Designing a minibinder for a DUF1795 domain-containing protein

The site on this DUF1795 domain-containing protein from Ferroacidibacillus organovorans poses a mixed chemical problem. It offers a strand edge whose backbone can take hydrogen bonds, next to an oily, largely aromatic surface bordered by charged loops. A partner has to suit polar and nonpolar groups at once.

Target sequence: MIPSIQFQGAEHCAFYFEDVHLMLVQFERESFRMLYLLTGQTGDALTLSFPGSLYTEQVMEQVERIFFVELNELQREPVRLALGAYFPVGSNRVGAYYERGSDETTLYFLRIVGDAPDVTLETIEDPSEHRAVAEAFQTRYQNVFFIEK

Starting binder, 73 residues: SKKMILKLTVEDPKRGQIVDVYIYEDGDEAELTIVVKNLETGEVLREISMNLSIEDGFYEAFKIARKVAEENQ

A model of the two together, with the target as the first chain:
């Protein structure tokens, strides 16, 4: 879900941590980040609540280092991605990423490896693994990422 | 007329309070309204409003929420 309201001078990124709908907010003026539950969106209005410091720390430990990603390709501008969903597939953790600043709903699936602080991302090269990940994503989030434009 | 564009809720258990921060859009400006309630009963204890730019309104709303959260760590 992408909020319709722009925060001037700030970045705000909605994402799912498993089944929990959250929003990460970071202002350009300051380098702090805050995590909120996204509990409602009516029209262009947002309803947020703070989920507590313990929960925030637990989530951010898993996602903070992998939330924003830059993919570099030879002879092309880098692609800037943000985490849209963090979810399990079998024994693996997977991130579904979207291109920042794009109206496209195109997703990039990356495998999350290691444990904090040594978390890294790998591309999913095996086509059958990629299909399984995409199907798991669809099953879990089908009513979230198919919003008609 | 004004419309709500943000409701941000944070609990303040050390003071026994809930803090609700609202942003209402009014043209190019925002009205920031802070409502402090009794945590147990929901009784409104205090309500403060101010007019700011939309950007400053959002910034202050999240800053208030951050301060309450940090004081209750």
């Amino acid at each position: 879900m992408i909020p319709s309201i722009q925060f001037q001078g700030a970045e705000h990124c909605a994402f799912y941590f498993e089944d929990v709908h959250l929003m990460l907010v970071q202002f350009e003026r300051e380098s702090f980040r805050m995590l909120y539950l996204l509990t409602g969106q009516t029209g262009d209005a947002l309803t947020l609540s703070f989920p507590g410091s313990l929960y925030t720390e637990q989530v951010m430990e898993q996602v903070e280092r992998i939330f924003f990603v830059e993919l570099n390709e030879l002879q092309r501008e880098p692609v800037r991605l943000a985490l849209g969903a963090y979810f399990p597939v079998g024994s693996n953790r997977v991130g579904a990423y979207y291109e920042r600043g794009s109206d496209e709903t195109t997703l990039y699936f990356l495998r999350i490896v290691g444990d904090a602080p040594d978390v890294t991302l790998e591309t999913i090269e095996d086509p059958s693994e990629h299909r399984a990940v995409a199907e798991a994503f669809q099953t879990r989030y089908q009513n979230v990422f198919f919003i008609e434009k | 007329s004004k419309k709500m564009i943000l409701k941000l809720t944070v609990e303040d258990p050390k003071r026994g309070q809930i803090v609700d921060v609202y942003i209402y859009e009014d043209g190019d400006e925002a009205e920031l309204t802070i409502v402090v309630k009794n945590l147990e009963t929901g009784e409104v204890l205090r309500e403060i409003s101010m007019n700011l730019s939309i950007e400053d309104g959002f910034y202050e709303a999240f800053k208030i929420a951050r301060k309450v959260a940090e004081e209750n760590q």

Every structure here is computed, as is every verdict on binding drawn from it, and nothing is measured.

At the start, the binder's first strand pairs with target L46, L48 and F50, while its helix lies across target F7, F27 and Y36. Each variant is compared with the parent, the best design so far. Mutations are always in the binder.

1. What does Y59M do to a helix tyrosine that rests on target F27, R29 and E30 and hydrogen-bonds to E30? Prediction: The variant scores below the parent, with no reliable binding pose. Methionine lacks both ring and hydroxyl, and probably covers this partly polar patch less well.

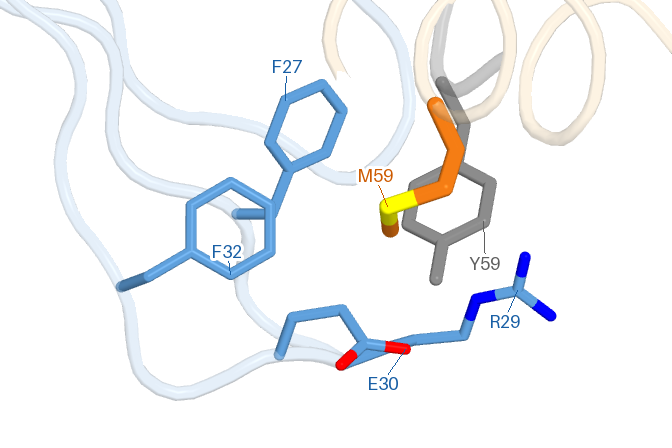
Y59M is shown near target F27, R29, E30 and F32, with the old side chain gray, the new one orange and target residues blue. These views use one predicted model apiece and draw its polar contacts as dashes; the text follows the consensus of the predictions, so the two can differ.

2. How do L6F, K7P and F62M fare together? Binder L6 touches target L46 and L48, and K7 pairs with their backbone while touching T47. Binder F62 sits among target F7, V25, F27, Y36 and L48. Prediction: The combination is predicted to be harmful, and its placement is uncertain. Proline has no backbone NH for strand pairing, though any of the three could be responsible.

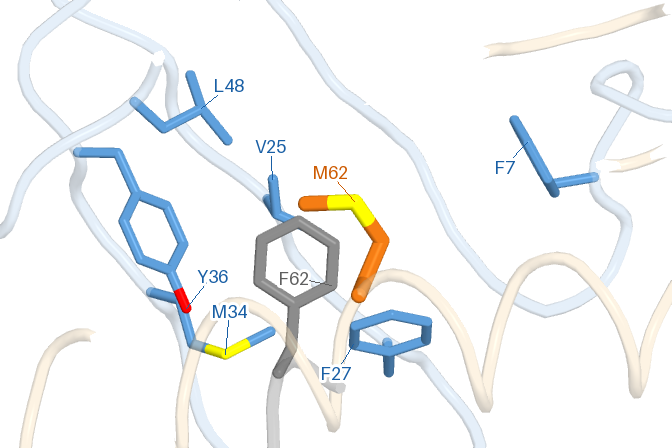
F62M is shown with target F7, V25, F27, M34, Y36 and L48.

3. What comes of F58M, where the helix phenylalanine leans on target F7? Prediction: This variant scores above the parent and replaces it. M58 reaches target F27 as well as F7, perhaps because a flexible chain settles between the rings. Nearby, target M34 trades contact with binder R66 for F62, and binder L6 loses target L46.

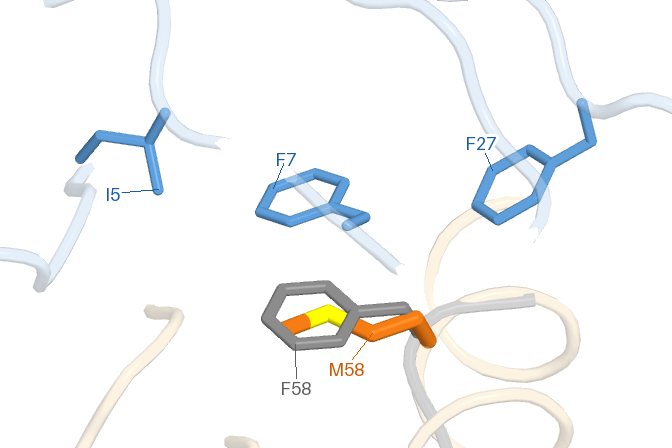
F58M is shown with target I5, F7 and F27.

4. What about A69F, which enlarges a helix alanine lying against target F50? Prediction: It falls far below the parent, and no convincing complex forms in the model. The ring is probably too bulky for the space.

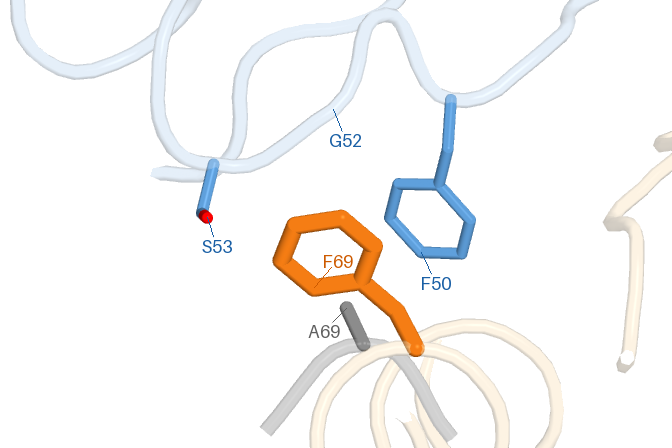
A69F is shown with target F50, G52 and S53.

5. What follows from T9P, D56S and Y59F? Binder T9 pairs with the backbone of target L48 and F50 and touches S49. Binder D56 forms a salt bridge with target R29, and Y59 lies on F27, R29 and E30. Prediction: The set is predicted to be very harmful, leaving the pose unresolved. Proline could interrupt the strand pairing and serine removes a charge, but their effects cannot be separated from that of Y59F.

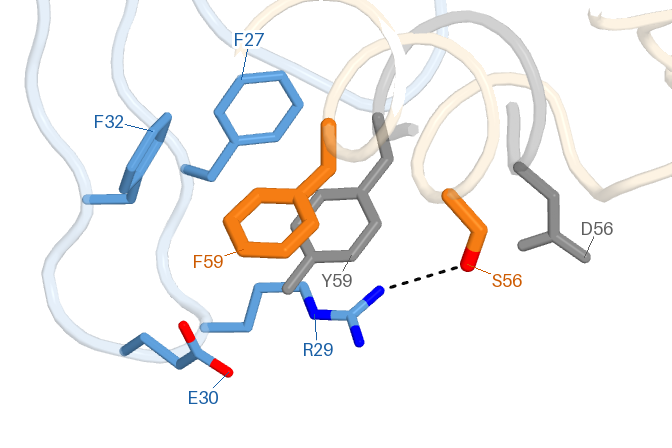
Y59F and D56S are shown with target F27, R29, E30 and F32.

6. How does the strand respond to L6Y and K7A? Binder L6 touches target L48, while K7 lies against T47 and pairs with L46 and L48. Prediction: The pair scores far below the parent, without a dependable pose. Tyrosine may crowd the leucine's space, or alanine, a poor strand former, may loosen the edge.

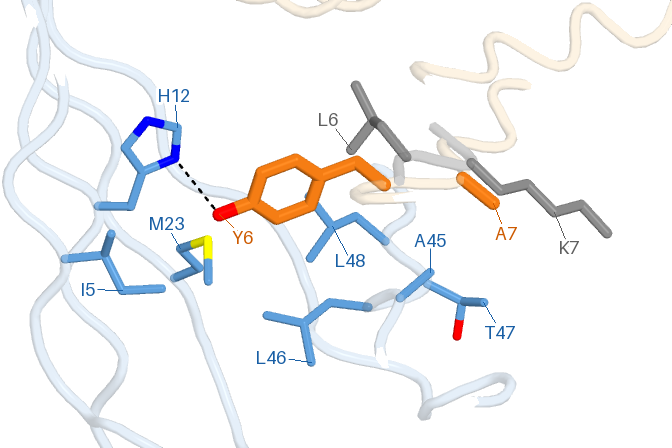
L6Y and K7A are shown with target I5, H12, M23, A45, L46, T47 and L48.

7. What happens when D56M replaces the aspartate that pairs with target R29? Prediction: This single mutation is predicted to be very harmful, and the binder finds no clear placement. A neutral chain cannot form the salt bridge, which likely helps position the helix.

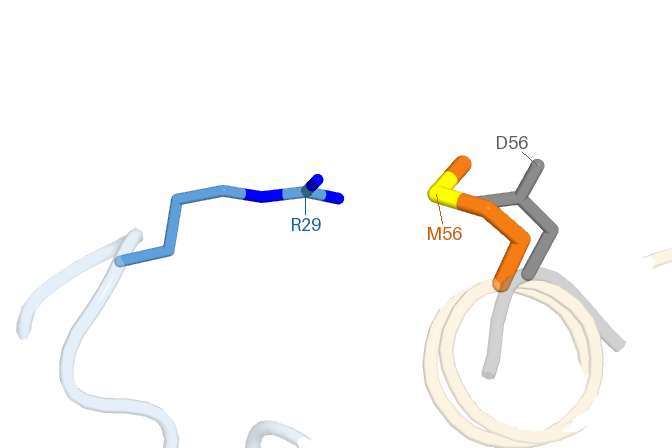
D56M is shown with target R29.

8. And D56I, which gives that same partner of target R29 a branched side chain? Prediction: It also lands far below the parent, with no trustworthy pose. Two differently shaped hydrophobic residues fare alike, pointing to the lost carboxylate as the likely cause.

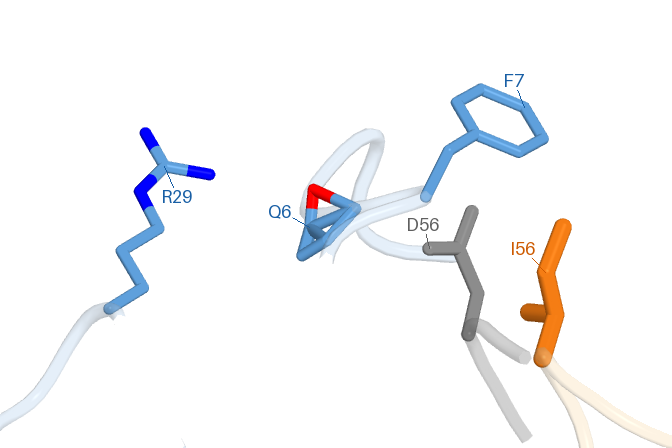
D56I is shown with target Q6, F7 and R29.

9. What does F62M do alone, where the ring contacts target F7, V25, F27, M34, Y36 and L48? Prediction: The variant scores far below the parent, and the model cannot place it with confidence. Methionine is oily too, but probably cannot fill this broad aromatic hollow as a flat ring does.

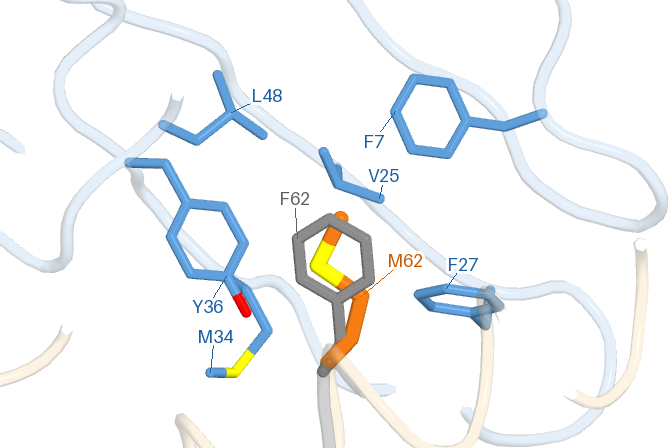
F62M is shown with target F7, V25, F27, M34, Y36 and L48.

10. How do L6M and K7L compare, given that binder L6 rests on target L48 and K7 meets L46, T47 and L48? Prediction: Together they are predicted to be very harmful, with no settled pose. Both new residues can still make backbone hydrogen bonds, so side-chain fit apparently matters at one or both positions.

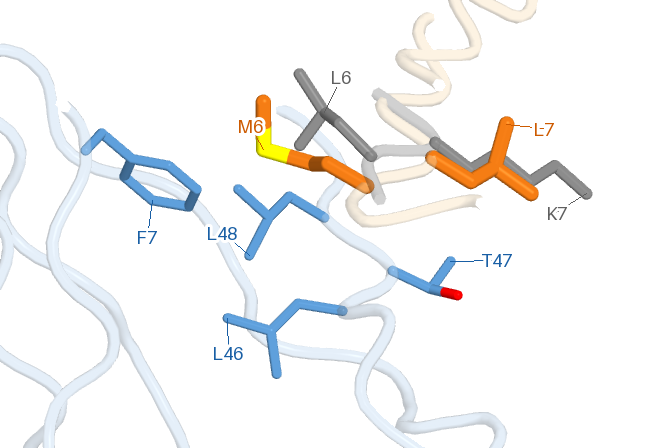
K7L and L6M are shown with target F7, L46, T47 and L48.

11. What is the effect of I5M with E55W? Binder I5 pairs with the backbone of target L46, and binder E55 touches target Q8 and forms a salt bridge with R29. Prediction: The result is far below the parent, and the docking is uncertain. Swapping an acid for a bulky ring near the arginine is a plausible cause, though I5M may contribute.

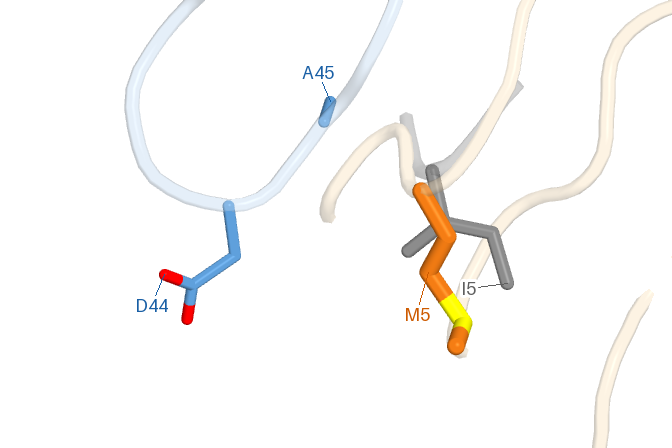
I5M is shown with target D44 and A45.

12. What does A69V make of the alanine's contact with target F50? Prediction: It is predicted to be helpful, and the variant becomes the parent. V69 touches target M34 as well as F50, while several neighboring contacts shift. Valine seems to fill a gap too small for phenylalanine.

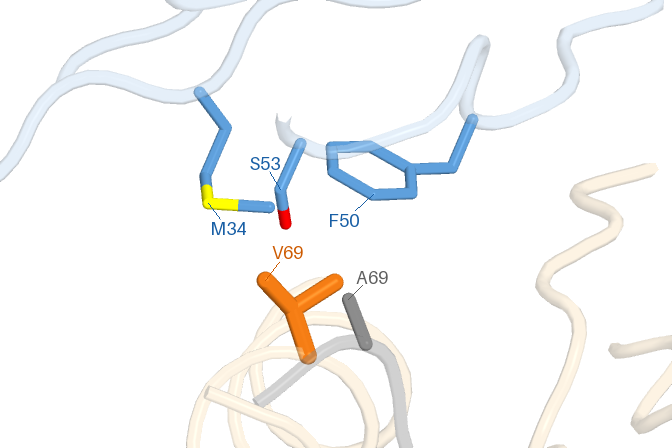
A69V is shown with target M34, F50 and S53.

13. What does Y59F do by itself, with the tyrosine now resting on target F27 and R29? Prediction: This variant scores below the parent. F59 keeps both contacts and adds target E30 and F32, and binder F62 also reaches F32. However, binder R66 loses its salt bridge with target E30, which may outweigh the extra packing.

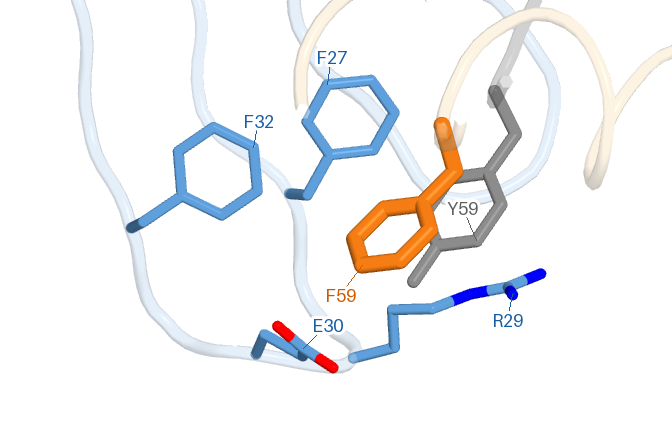
Y59F is shown with target F27, R29, E30 and F32.

14. How do I54L and M58I fare, when binder I54 has no lasting target contact and M58 touches target F7? Prediction: The pair scores above the parent, and both mutations carry forward. L54 stays off the target, I58 still touches F7, and binder L6 loses target L46. These contacts do not explain the gain.

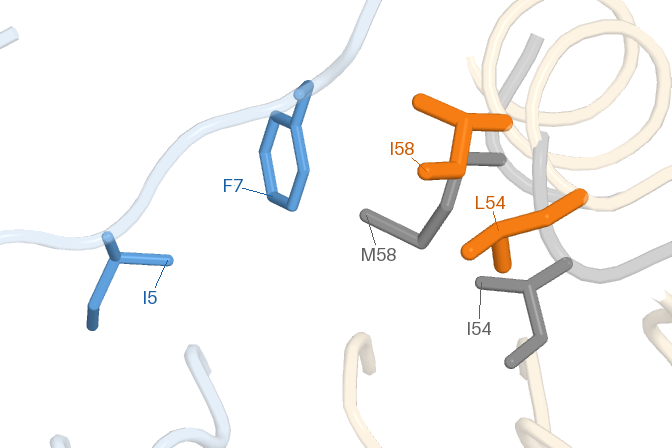
M58I and I54L are shown with target I5 and F7.

15. What about L8F with Y59Q? Binder L8 sits against target Y36 and L48, while Y59 lies on F27 and R29 and here hydrogen-bonds to E30. Prediction: They are predicted to be very harmful, and no credible pose emerges. A larger residue at 8 could crowd the strand, or position 59 could miss its ring.

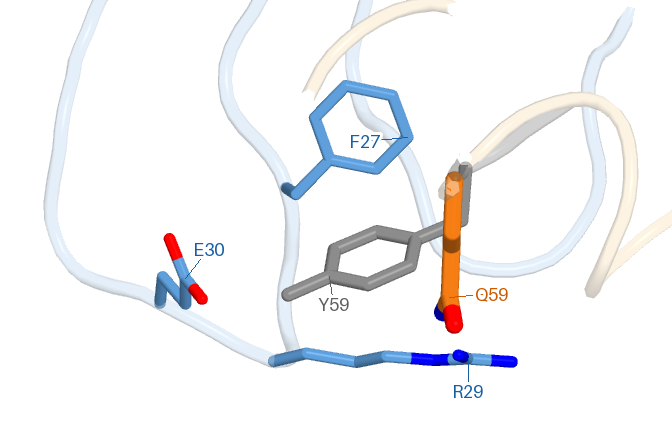
Y59Q, laid onto the parent's pose, is shown with target F27, R29 and E30.

16. What results from L6E and F62L, where binder L6 meets target L48 and F62 meets F7, V25, F27, Y36 and L48? Prediction: The variant drops far below the parent and lacks a reliable pose. A charge beside oily L48 and a smaller residue in the aromatic hollow could each be costly.

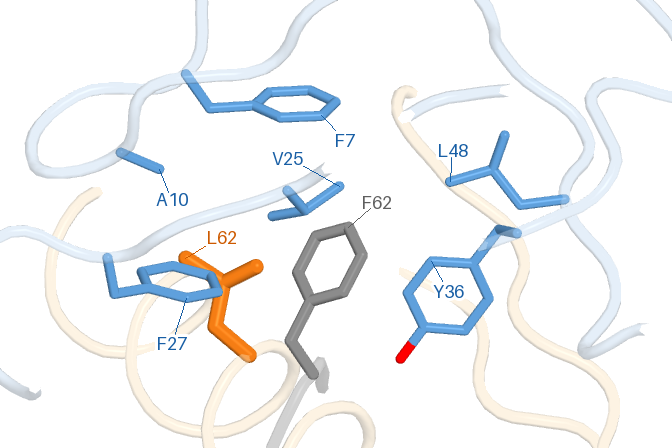
F62L, laid onto the parent's pose, is shown with target F7, A10, V25, F27, Y36 and L48.

17. How do M4F, I5L and Y59F act together? Binder M4 only grazes target A45, and binder I5 pairs with target L46. Binder Y59 lies on target F27 and R29 and hydrogen-bonds to E30. Prediction: The trio is predicted to be helpful and forms the new parent. F4 settles on target A45, L5 keeps the pairing and adds target I5, and F59 spans target F27, R29, E30 and F32. Binder L6, I58 and F62 also gain target L46, F27 and F32, respectively. Broader packing may explain the gain, but no single mutation can be credited, and Y59F alone scores below an earlier parent.

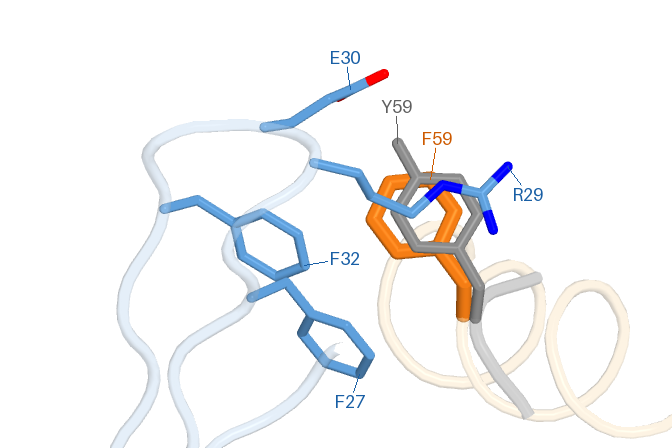
Y59F is shown with target F27, R29, E30 and F32.

18. What do L5H, I58L and F62L bring? Binder L5 touches target I5 and pairs with L46, I58 touches target F7 and F27, and F62 lies among target F7, V25, F27, F32, Y36 and L48. Prediction: The set scores far below the parent, with its placement in doubt. Losing the ring at 62 is a likely contributor, as variant 9 suggests, but the other mutations are not tested separately.

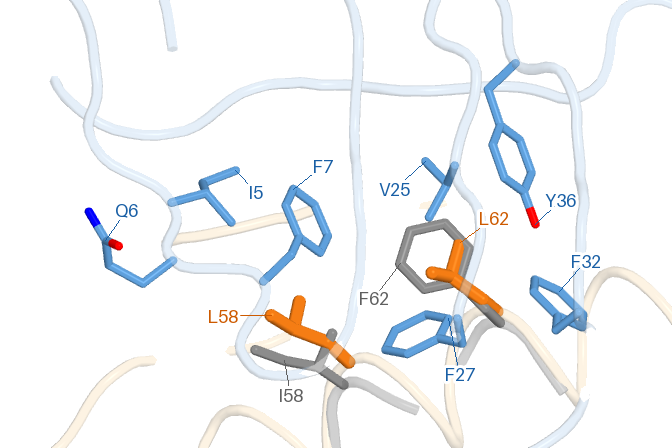
F62L and I58L are shown with target I5, Q6, F7, V25, F27, F32 and Y36.

19. What changes with I58F, R66K and K67E? Binder I58 touches target F7 and F27, R66 lies on target F32 and M34, and K67 has no persistent partner. Prediction: The combination is predicted to be harmless, scoring about level with the parent, which is retained. F58 touches only target F7, K66 keeps both of arginine's contacts, and E67 stays clear of the target. Lysine's long chain probably packs much as arginine's does, though opposing effects could cancel.

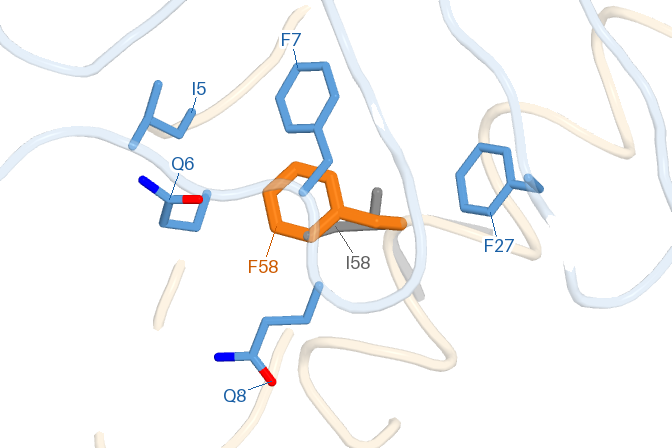
I58F is shown with target I5, Q6, F7, Q8 and F27.

The best design overall is variant 17, which carries M4F, I5L, I54L, F58I, Y59F and A69V. It scores far above the starting binder, with a confidently predicted interface.

Final sequence: SKKFLLKLTVEDPKRGQIVDVYIYEDGDEAELTIVVKNLETGEVLREISMNLSLEDGIFEAFKIARKVVEENQ

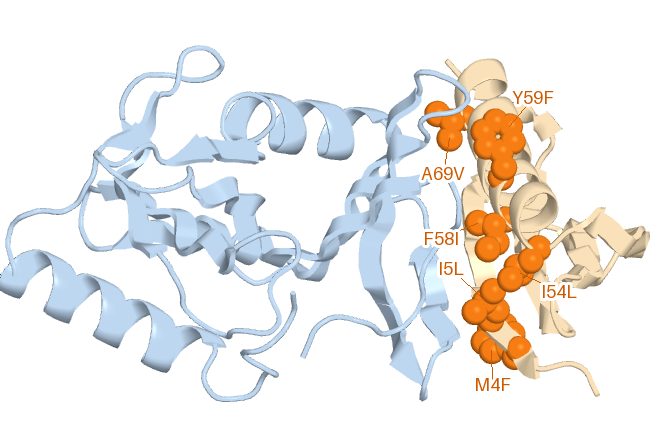
The final complex is shown with the target pale blue, the binder pale orange and the side chains that differ from the start as orange spheres.

The predictions favor a binder strand whose positions 5, 7 and 9 hydrogen-bond to the backbone of target L46, L48 and F50. Leucines at binder 6 and 8 pack against target L48, and the best design adds hydrophobic contacts from F4 and L5. Proline and replacements at 6 to 9 appear only in lower-scoring combinations, so they call for caution, although their individual costs are unknown.

On the helix, the predictions favor phenylalanine at 62 for the aromatic hollow, aspartate at 56 facing target R29, and a modest hydrophobic residue such as valine at 69 beside target F50. Position 58 accepts several hydrophobic shapes against target F7. Position 59 appears to prefer a ring, with the choice of tyrosine or phenylalanine depending on the rest of the design, and 66 seems to accept either long basic side chain. The clearest changes to avoid are a hydrophobic residue at 56, loss of the ring at 62 and a bulky ring at 69.